# Notebook: fitting a nanobody to a DUF5615 domain

## The starting pose

The target is a bacterial DUF5615 domain-containing protein; the sequence used may be one domain of it. The binder is a nanobody, a single antibody domain that meets its target mainly through three loops, CDR1, CDR2 and CDR3. Residues are numbered sequentially along each chain as shown, not by an antibody scheme.

Target sequence: MLTMTRFYSNENFPIDLVKQLRQLGYDVLTSYDAGQANQAIEDLKVLEFAHNNSRVVITLNREDFITLHKQGKEHSGIIICKEDRDYQGQADKIHEFISTDINSLKGRLIRIKKQNQKGCVSQVFIVKEY

Starting design: EVQLQESGGGLVQAGGSLRLSCAASGSTSNIYLMGWYRQAPGKQREVVAVIARTGVSNYVDSVKGRFTISRDNAKNTVYLQMNSLKPEDTAVYYCNVQYYKMVGKEEWGKGTLVTVSS

Predicted complex (target, then binder):
């Protein structure tokens, strides 16, 4: 029995990236789905809500979530993305990470970003773990 | 629907090597993740190694540096090269595939026995 990763996206997370993840089969709950859109919800409350629902936070907000993680706040996982119009490429990289990571995301923070790679004309998405 | 055929199991002395193969047939176009799991007597089935269509792979810590997973996407075949085998590696090894757009859906092979004698 395979345990599927479930996501919670905070306000301002790109809807096109949500759609790509859903097309792959992931359960993504958005702040709009949860009735929390347009309410200026604090990042700690976002993290608490996601954790209470056993969801990995997926967000563009790098600094605040890294800070919460390093303060030792309990969570079910955090994925930080960078603004990028290649929504399919980002979703594919997230999917690759989830599929090949043999451990739980609980309490872990990772970041998806683009980086130059030898022999490549364009940047590629990479995964960093904190 | 995919059918999986494992081969390459057998009896080998500690320190030896074996190479497992698993060929997938049927509706293979959506296969994304291929992998090997093992189950020792009286234990739960555990992951050994996985490899995505992109070639990105991962291993359980106990086999890192000794086992190498690879795949041939054109043949829909995954391989596990097992070197420096230990008695603790004795188990039935199962091939597993997961689909790109059907997160949570998987198929299992029937398994191949690997026995490592001291």
């Amino acid at each position: 029995m395979l345990t599927m990763t479930r996501f919670y996206s905070n306000e301002n997370f790109p809807i096109d990236l949500v759609k790509q993840l859903r097309q792959l089969g992931y359960d993504v709950l958005t702040s709009y789905d949860a009735g929390q859109a347009n309410q200026a919800i604090e990042d700690l409350k976002v993290l608490e809500f996601a954790h209470n629902n056993s969801r990995v936070v997926i967000t563009l907000n790098r600094e605040d979530f890294i800070t919460l993680h390093k303060q030792g706040k309990e969570h079910s996982g955090i994925i930080i993305c960078k603004e990028d119009r290649d929504y399919q490429g980002q979703a594919d990289k997230i999917h690759e990470f989830i599929s090949t990571d043999i451990n739980s995301l609980k309490g872990r923070l990772i970041r998806i970003k683009k980086q130059n790679q030898k022999g490549c004309v364009s940047q590629v998405f990479i995964v960093k773990e904190y | 629907e995919v059918q999986l055929q494992e081969s390459g199991g057998g009896l080998v002395q500690a320190g030896g090597s074996l190479r497992l193969s698993c060929a997938a047939s049927g509706s293979t176009s959506n296969i994304y993740l291929m992998g090997w799991y093992r189950q020792a007597p009286g234990k739960q089935r555990e992951v050994v190694a996985v490899i995505a269509r992109t070639g990105v792979s991962n291993y359980v810590d106990s086999v890192k540096g000794r086992f190498t997973i690879s795949r041939d996407n054109a043949k829909n075949t995954v391989y596990l090269q097992m070197n420096s085998l230990k008695p603790e590696d004795t188990a039935v090894y199962y091939c597993n595939v997961q689909y790109y757009k059907m997160v949570g859906k998987e198929e299992w092979g029937k398994g191949t026995l690997v026995t490592v004698s001291s």

Structures and binding effects alike are computed: each ranking reflects a score calculated on a modelled interface, and nothing here was measured at the bench.

In the starting model, CDR1 and CDR2 cover a target helix and the loop after it. Binder Y32 lies against target H95, E96 and S99, and L33 against S99. V50 touches T100 and I102, and framework residue V47 also reaches I102. T54 hydrogen-bonds to E96, V56 sits over E96 and T100, and the N58 side chain hydrogen-bonds to the backbone of T100. CDR3 covers another patch: Q98 meets L2, V103 meets M4, G25 and Y26, and Y100 contacts L24 and H95, with a side-chain hydrogen bond to D92 and a backbone one to H95.

## CDR2 and CDR1 over the E96 to T100 helix

The first variant carries V to R at position 56, in CDR2. It ranks far worse than the starting design, which remains the best design so far. V56 is a small apolar contact for target E96 and T100; with R56 the model settles on no pose it can trust. Arginine's charge should suit acidic E96, so its much greater size is the likelier problem.

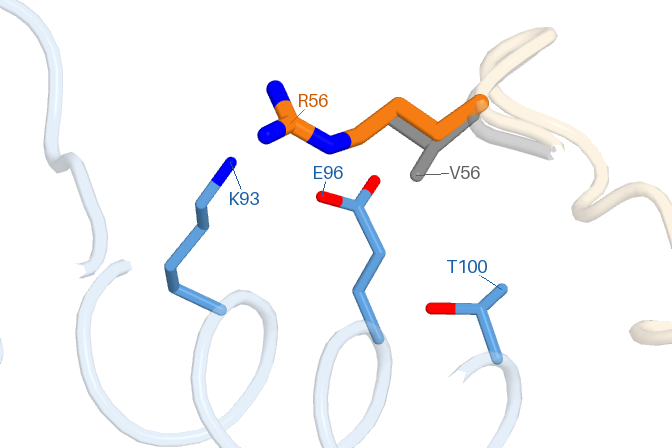
Close-up of V to R at position 56, laid onto the earlier design's pose, with the old side chain gray, the new one orange and target residues K93, E96 and T100 blue. In every panel, a dashed line is a polar contact in that particular model; the text counts only contacts that most of the models share.

The next variant pairs L to Q at position 33, in CDR1, with G to V at position 104, in CDR3. It is predicted to destabilize the complex severely, and the starting design stays in place. L33 rests on target S99, while G104 only grazes L2 and M4. Neither new residue has a reliable modelled position. Glutamine is more polar than leucine, which may hurt at position 33, but the pair cannot be separated.

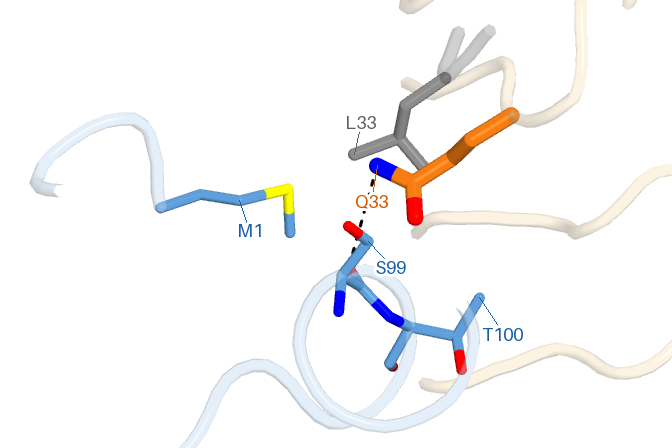
Close-up of L to Q at position 33, with target residues M1, S99 and T100.

Position 56 returns with V to A. This variant ranks level with the best design so far, and the starting design is kept. A56 still touches target E96 but no longer reaches T100. Alanine is smaller than valine and equally uncharged, so the site probably tolerates a shorter apolar side chain.

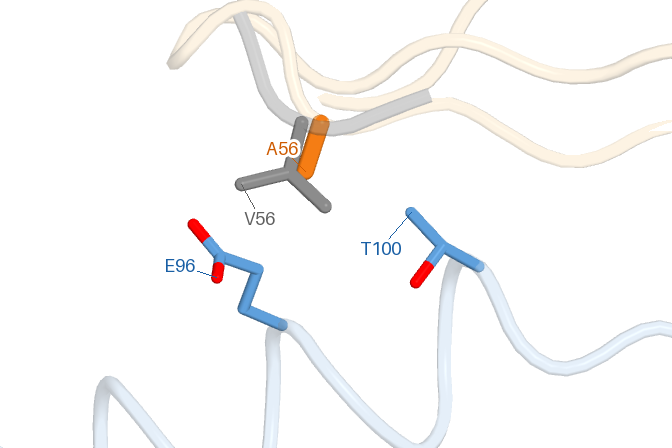
Close-up of V to A at position 56, with target residues E96 and T100.

At position 58, also in CDR2, the substitution is N to D. The variant ranks far lower, and the starting design carries on. The N58 side chain hydrogen-bonds to the backbone of target T100; D58 comes with no dependable pose. The two side chains are close in size, so the added negative charge is the likely fault, perhaps because target D101 is acidic too.

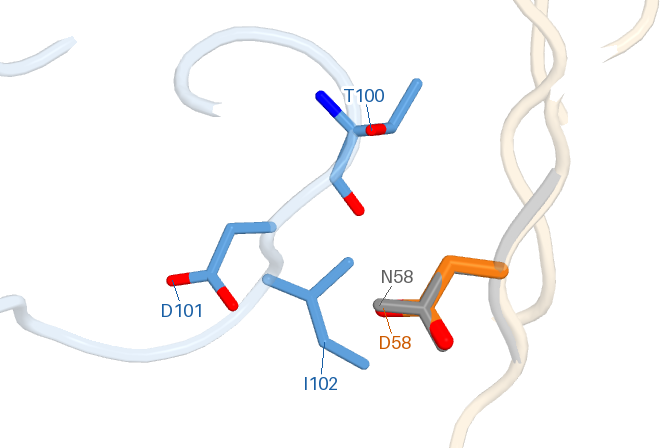
Close-up of N to D at position 58, laid onto the earlier design's pose, with target residues T100, D101 and I102.

## CDR3 against L2, M4, L24 and H95

Here Y to R at position 100 is combined with G to W at position 104, both in CDR3. The variant is predicted to destabilize the complex strongly, so the starting design holds. Y100 had been in contact with target L24, H95 and D92, and G104 had lain close to L2 and M4 with little contact. No trustworthy arrangement replaces these. Arginine gives up tyrosine's aromatic ring and tryptophan adds great bulk; either could be responsible.

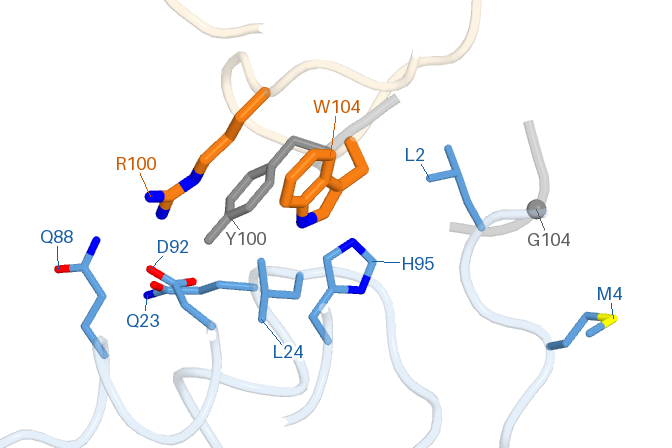
Close-up of Y to R at position 100 and G to W at position 104, with target residues L2, M4, Q23, L24, Q88, D92 and H95.

Y to F at position 100 is tried alone. It ranks worse, though not drastically, and the starting design remains the reference. F100 keeps its contact with target L24 and H95 and its backbone hydrogen bond to H95. What goes is the side-chain hydrogen bond to D92, and nearby Y32 also loses H95. Since phenylalanine is tyrosine without the hydroxyl, the missing polar group probably explains the drop.

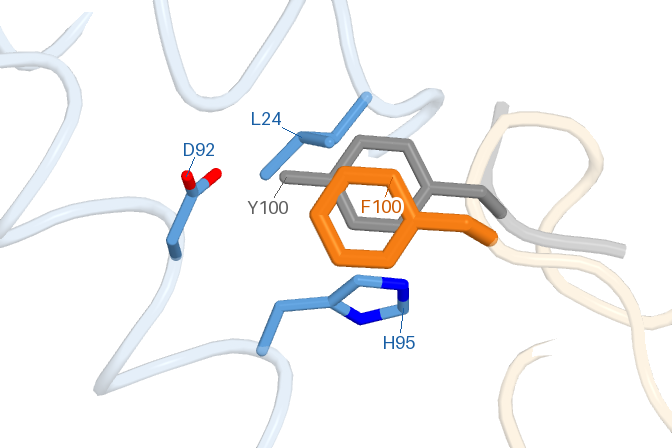
Close-up of Y to F at position 100, with target residues L24, D92 and H95.

The following variant joins N to I at position 58, in CDR2, with M to Y at position 102, in CDR3. It ranks far worse, and the starting design is retained. N58 had held the backbone of target T100, whereas M102 made only marginal contact with L24. The model offers no firm pose for the pair. Isoleucine's side chain cannot hydrogen-bond, a plausible cause, though the change at 102 may contribute.

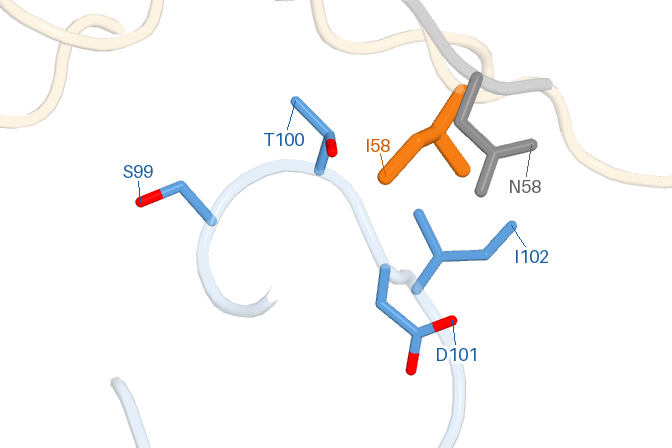
Close-up of N to I at position 58, laid onto the earlier design's pose, with target residues S99, T100, D101 and I102.

G to P at position 104 is a single substitution. It is predicted to stabilize the complex, ranks better, and becomes the best design so far. Where G104 had made slight contact with target L2 and M4, P104 sits firmly against L2, M4 and G25, and L33 gains T100. There is a cost: Y100 loses H95 and its hydrogen bonds to D92 and H95. The likely gain is proline's larger apolar surface beside L2 and M4.

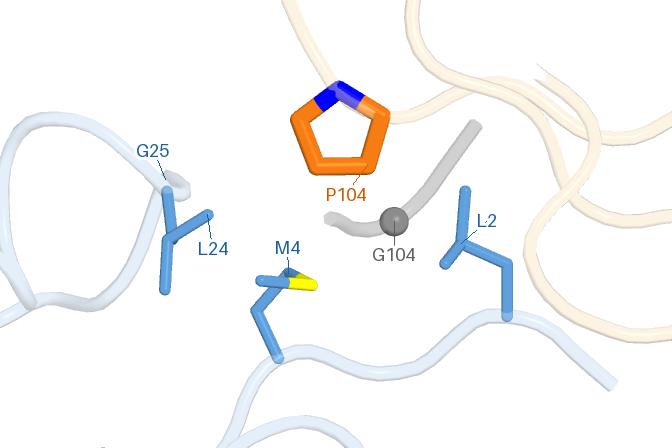
Close-up of G to P at position 104, with the old binder laid onto the new pose and target residues L2, M4, L24 and G25.

## The rearranged CDR3 and its neighbors

With P104 in place, the next variant brings T to K at position 54, in CDR2, and Y to A at position 100, in CDR3. It ranks far lower, leaving the P104 design unchanged. In that design T54 touches and hydrogen-bonds to target E96, and the Y100 side chain now hydrogen-bonds to the backbone of Q23. Neither K54 nor A100 has a dependable pose. Alanine's side chain cannot make a hydrogen bond like Y100's, which may matter, but the lysine is an equal suspect.

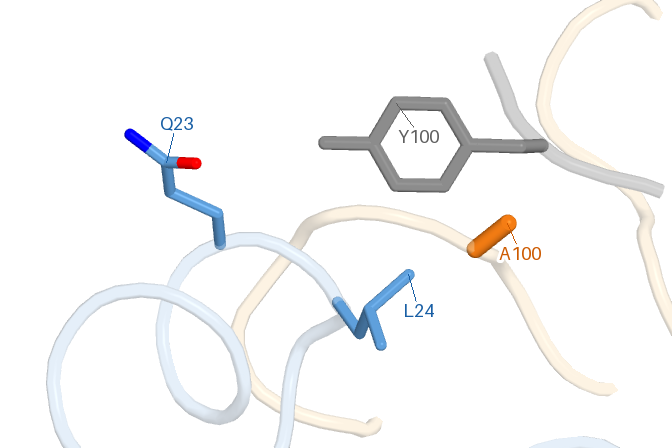
Close-up of Y to A at position 100, with target residues Q23 and L24.

Now Y to F at position 100 comes with P to L at position 104. The variant is predicted to destabilize the complex badly, and the P104 design stays. F100 merely brushes target Q23, without the hydrogen bond. L104 trades L2, M4 and G25 for L24 and H95. Elsewhere A52 gains E96, while Y32 loses S99, L33 loses T100 and V50 loses I102. Leucine is apolar like proline, so apolarity alone seems not to secure this spot, though F100 clouds the reading.

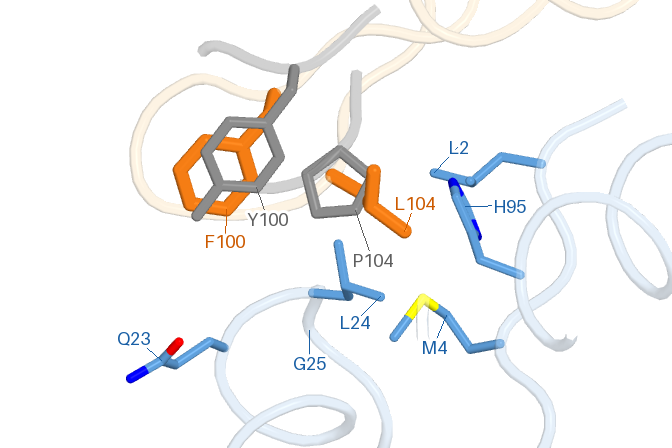
Close-up of P to L at position 104 and Y to F at position 100, with target residues L2, M4, Q23, L24, G25 and H95.

Another CDR3 pair follows: P to W at position 104 and E to N at position 106. It ranks far worse, and the best design so far does not change. P104 covers target L2, M4 and G25, while E106 touches L2 and hydrogen-bonds to its backbone through its side chain. No reliable pose shows what W104 and N106 do instead. Tryptophan's bulk may be too much here, but the loss of E106 could also be to blame.

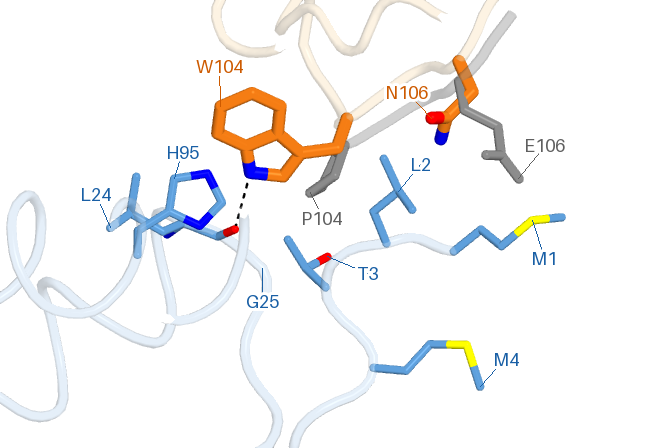
Close-up of P to W at position 104 and E to N at position 106, with target residues M1, L2, T3, M4, L24, G25 and H95.

## CDR2 and CDR1 revisited beside P104

N to D at position 58 is tested again, now on the P104 background. It ranks far lower once more, and the P104 design is kept. N58 here hydrogen-bonds to the backbone of target T100 and also lies against I102; D58 has no credible pose. The repeat again points to the negative charge as the probable problem.

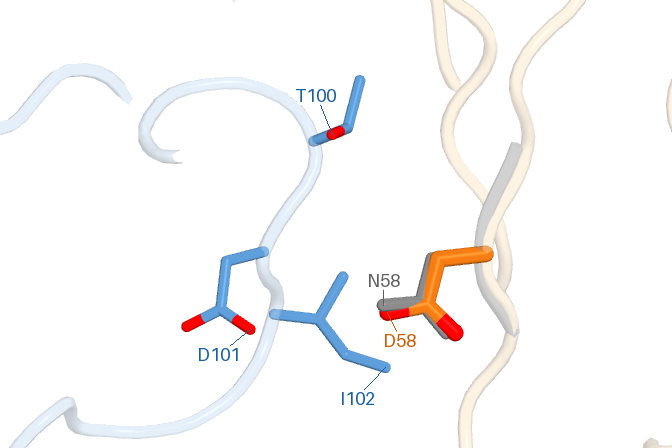
Close-up of N to D at position 58, laid onto the earlier design's pose, with target residues T100, D101 and I102.

At position 56 the substitution is V to W. The variant ranks far worse, so P104 remains the one change carried forward. V56 still covers target E96 and T100, and W56 yields no settled pose. Tryptophan is apolar but far larger than valine, which suggests that this site is short of room.

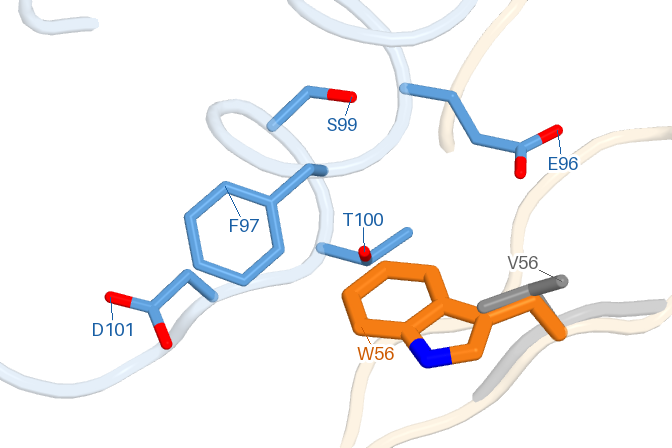
Close-up of V to W at position 56, laid onto the earlier design's pose, with target residues E96, F97, S99, T100 and D101.

L to V at position 33, in CDR1, is joined by V to P at position 50, in CDR2. The complex is predicted to be strongly destabilized, and the best design so far stands. L33 had touched target S99 and T100, and V50 had touched T100 and I102. The whole pose shifts: neither new residue keeps a lasting target contact, and V56 loses T100. Valine is shorter than leucine and may reach less well, but proline at 50 could equally have upset the fit.

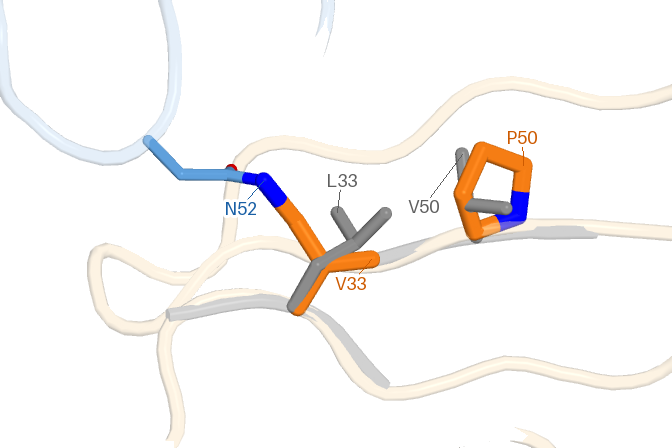
Close-up of V to P at position 50 and L to V at position 33, with the old binder laid onto the new pose and target residue N52.

## CDR3 and CDR1 around L2, L24 and S99

This variant combines Q to R at position 98 with Y to L at position 100, both in CDR3. It ranks better and becomes the best design so far, carrying both substitutions alongside P104. R98 stays on target L2, as Q98 did. L100 gives up the hydrogen bond to the Q23 backbone and rests on L24 instead. L33 loses T100 and V50 loses I102, so the contacts do not fully explain the improvement. Leucine against leucine is a sensible apolar match, but the share owed to each substitution is unknown.

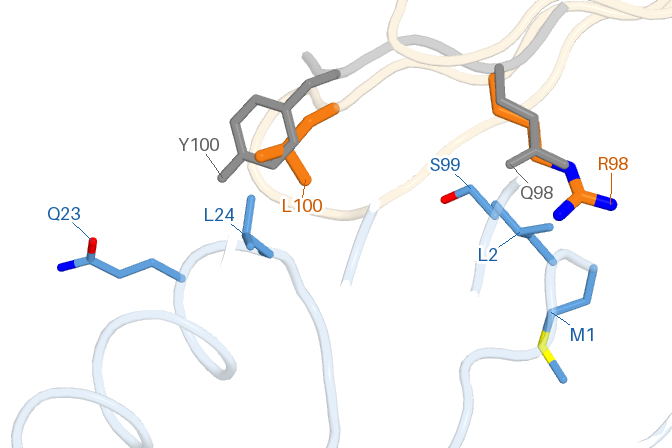
Close-up of Y to L at position 100 and Q to R at position 98, with target residues M1, L2, Q23, L24 and S99.

On that background, Y to F at position 32, in CDR1, is paired with R to N at position 98, in CDR3. The variant ranks far worse, and the R98, L100 and P104 combination is retained. F32 still lies on target H95 and S99, and N98 still meets L2. The visible losses are at neighbors: L100 leaves L24 and P104 leaves G25. The variant removes both tyrosine's hydroxyl and arginine's charge, and the contacts do not say which matters more.

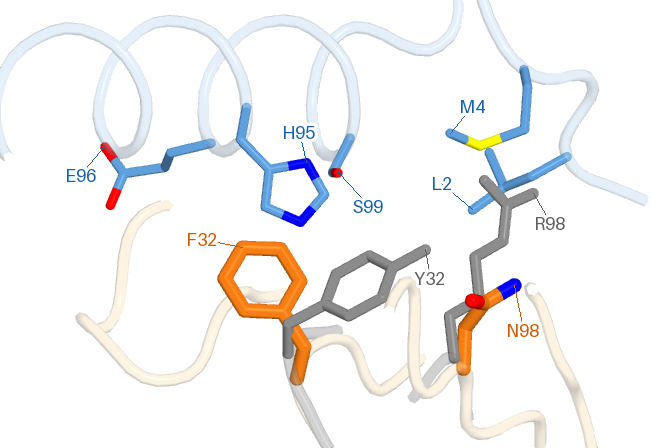
Close-up of Y to F at position 32 and R to N at position 98, with target residues L2, M4, H95, E96 and S99.

Next, L to F at position 33, in CDR1, accompanies K to R at position 105, in CDR3. It is predicted to destabilize the complex by a wide margin, and the best design so far is untouched. L33 contacts target S99, while K105 hardly meets L2. The model cannot place the new pair with confidence. Lysine and arginine share a positive charge, so the bulkier phenylalanine is the stronger suspect, without proof.

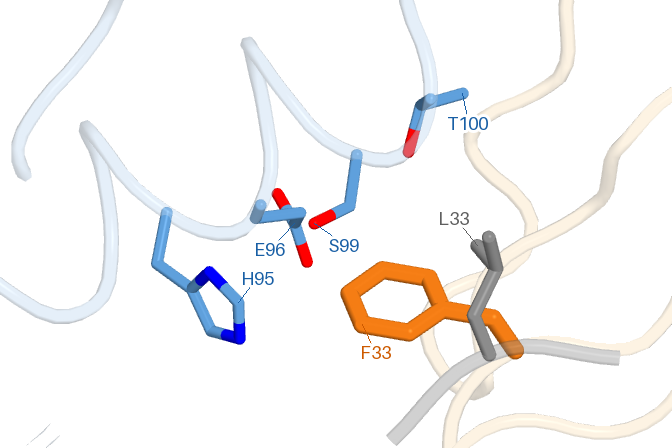
Close-up of L to F at position 33, with target residues H95, E96, S99 and T100.

Y to L at position 32, in CDR1, then appears with K to V at position 105, in CDR3. This variant also ranks far lower, and the best design so far is kept. Y32 covers target H95 and S99, and K105 makes only passing contact with L2. No dependable pose emerges. Leucine lacks tyrosine's aromatic ring and hydroxyl, a likely handicap beside H95, but valine also removes a positive charge at 105.

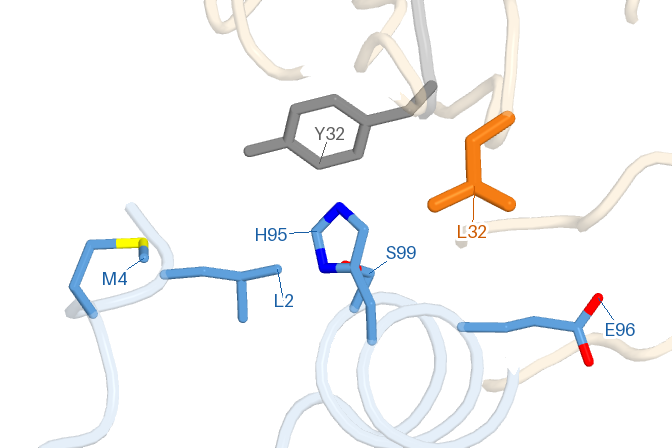
Close-up of Y to L at position 32, with target residues L2, M4, H95, E96 and S99.

## The complete interface

The overall best design differs from the start by Q to R at position 98, Y to L at position 100 and G to P at position 104. It ranks far better than the starting design, and its modelled interface is confident. Whether it binds in reality is unknown.

Final design: EVQLQESGGGLVQAGGSLRLSCAASGSTSNIYLMGWYRQAPGKQREVVAVIARTGVSNYVDSVKGRFTISRDNAKNTVYLQMNSLKPEDTAVYYCNVRYLKMVPKEEWGKGTLVTVSS

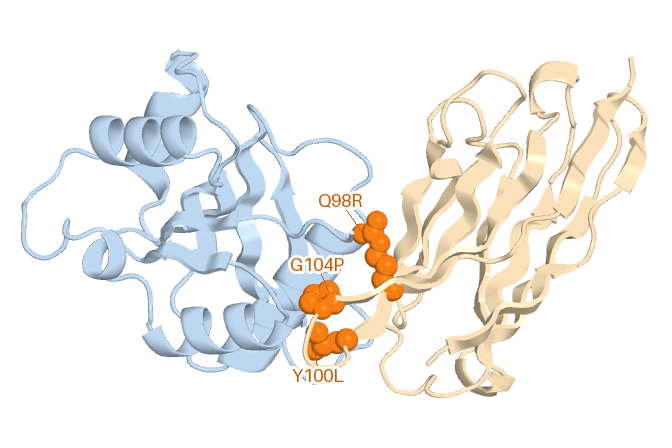
The whole final complex, with the target pale blue, the binder pale orange and the side chains that differ from the start shown as orange spheres.

## What this target wants from a binder

The predictions favor a binder that covers two neighboring surfaces: the helix from H95 to T100 with the loop at I102, and the apolar patch formed by L2, M4, L24 and G25.

On the helix side, they favor a small, uncharged residue at 56, where valine and alanine rank alike and arginine and tryptophan fare far worse. Asparagine at 58 is best kept for its hydrogen bond to the T100 backbone: aspartate fails on two backgrounds, and isoleucine fails in company with another change. Tyrosine at 32 and leucine at 33 look worth keeping, as does threonine at 54 for its hydrogen bond to E96, but every replacement there was tested as part of a pair.

On the CDR3 side, proline at 104 has the clearest support, since it improves the ranking alone. Valine, leucine and tryptophan do poorly there, always alongside another change. Position 100 depends on its surroundings. With G104, tyrosine outranks phenylalanine, in line with its hydrogen bond to D92; with P104, leucine on L24 does well together with arginine at 98. Those two are best treated as a unit until each is tested alone.

What the predictions advise against is bulk at 56, negative charge at 58, and trading away the residues that hold the helix. An apolar contact helps here only when its size and shape fit the site.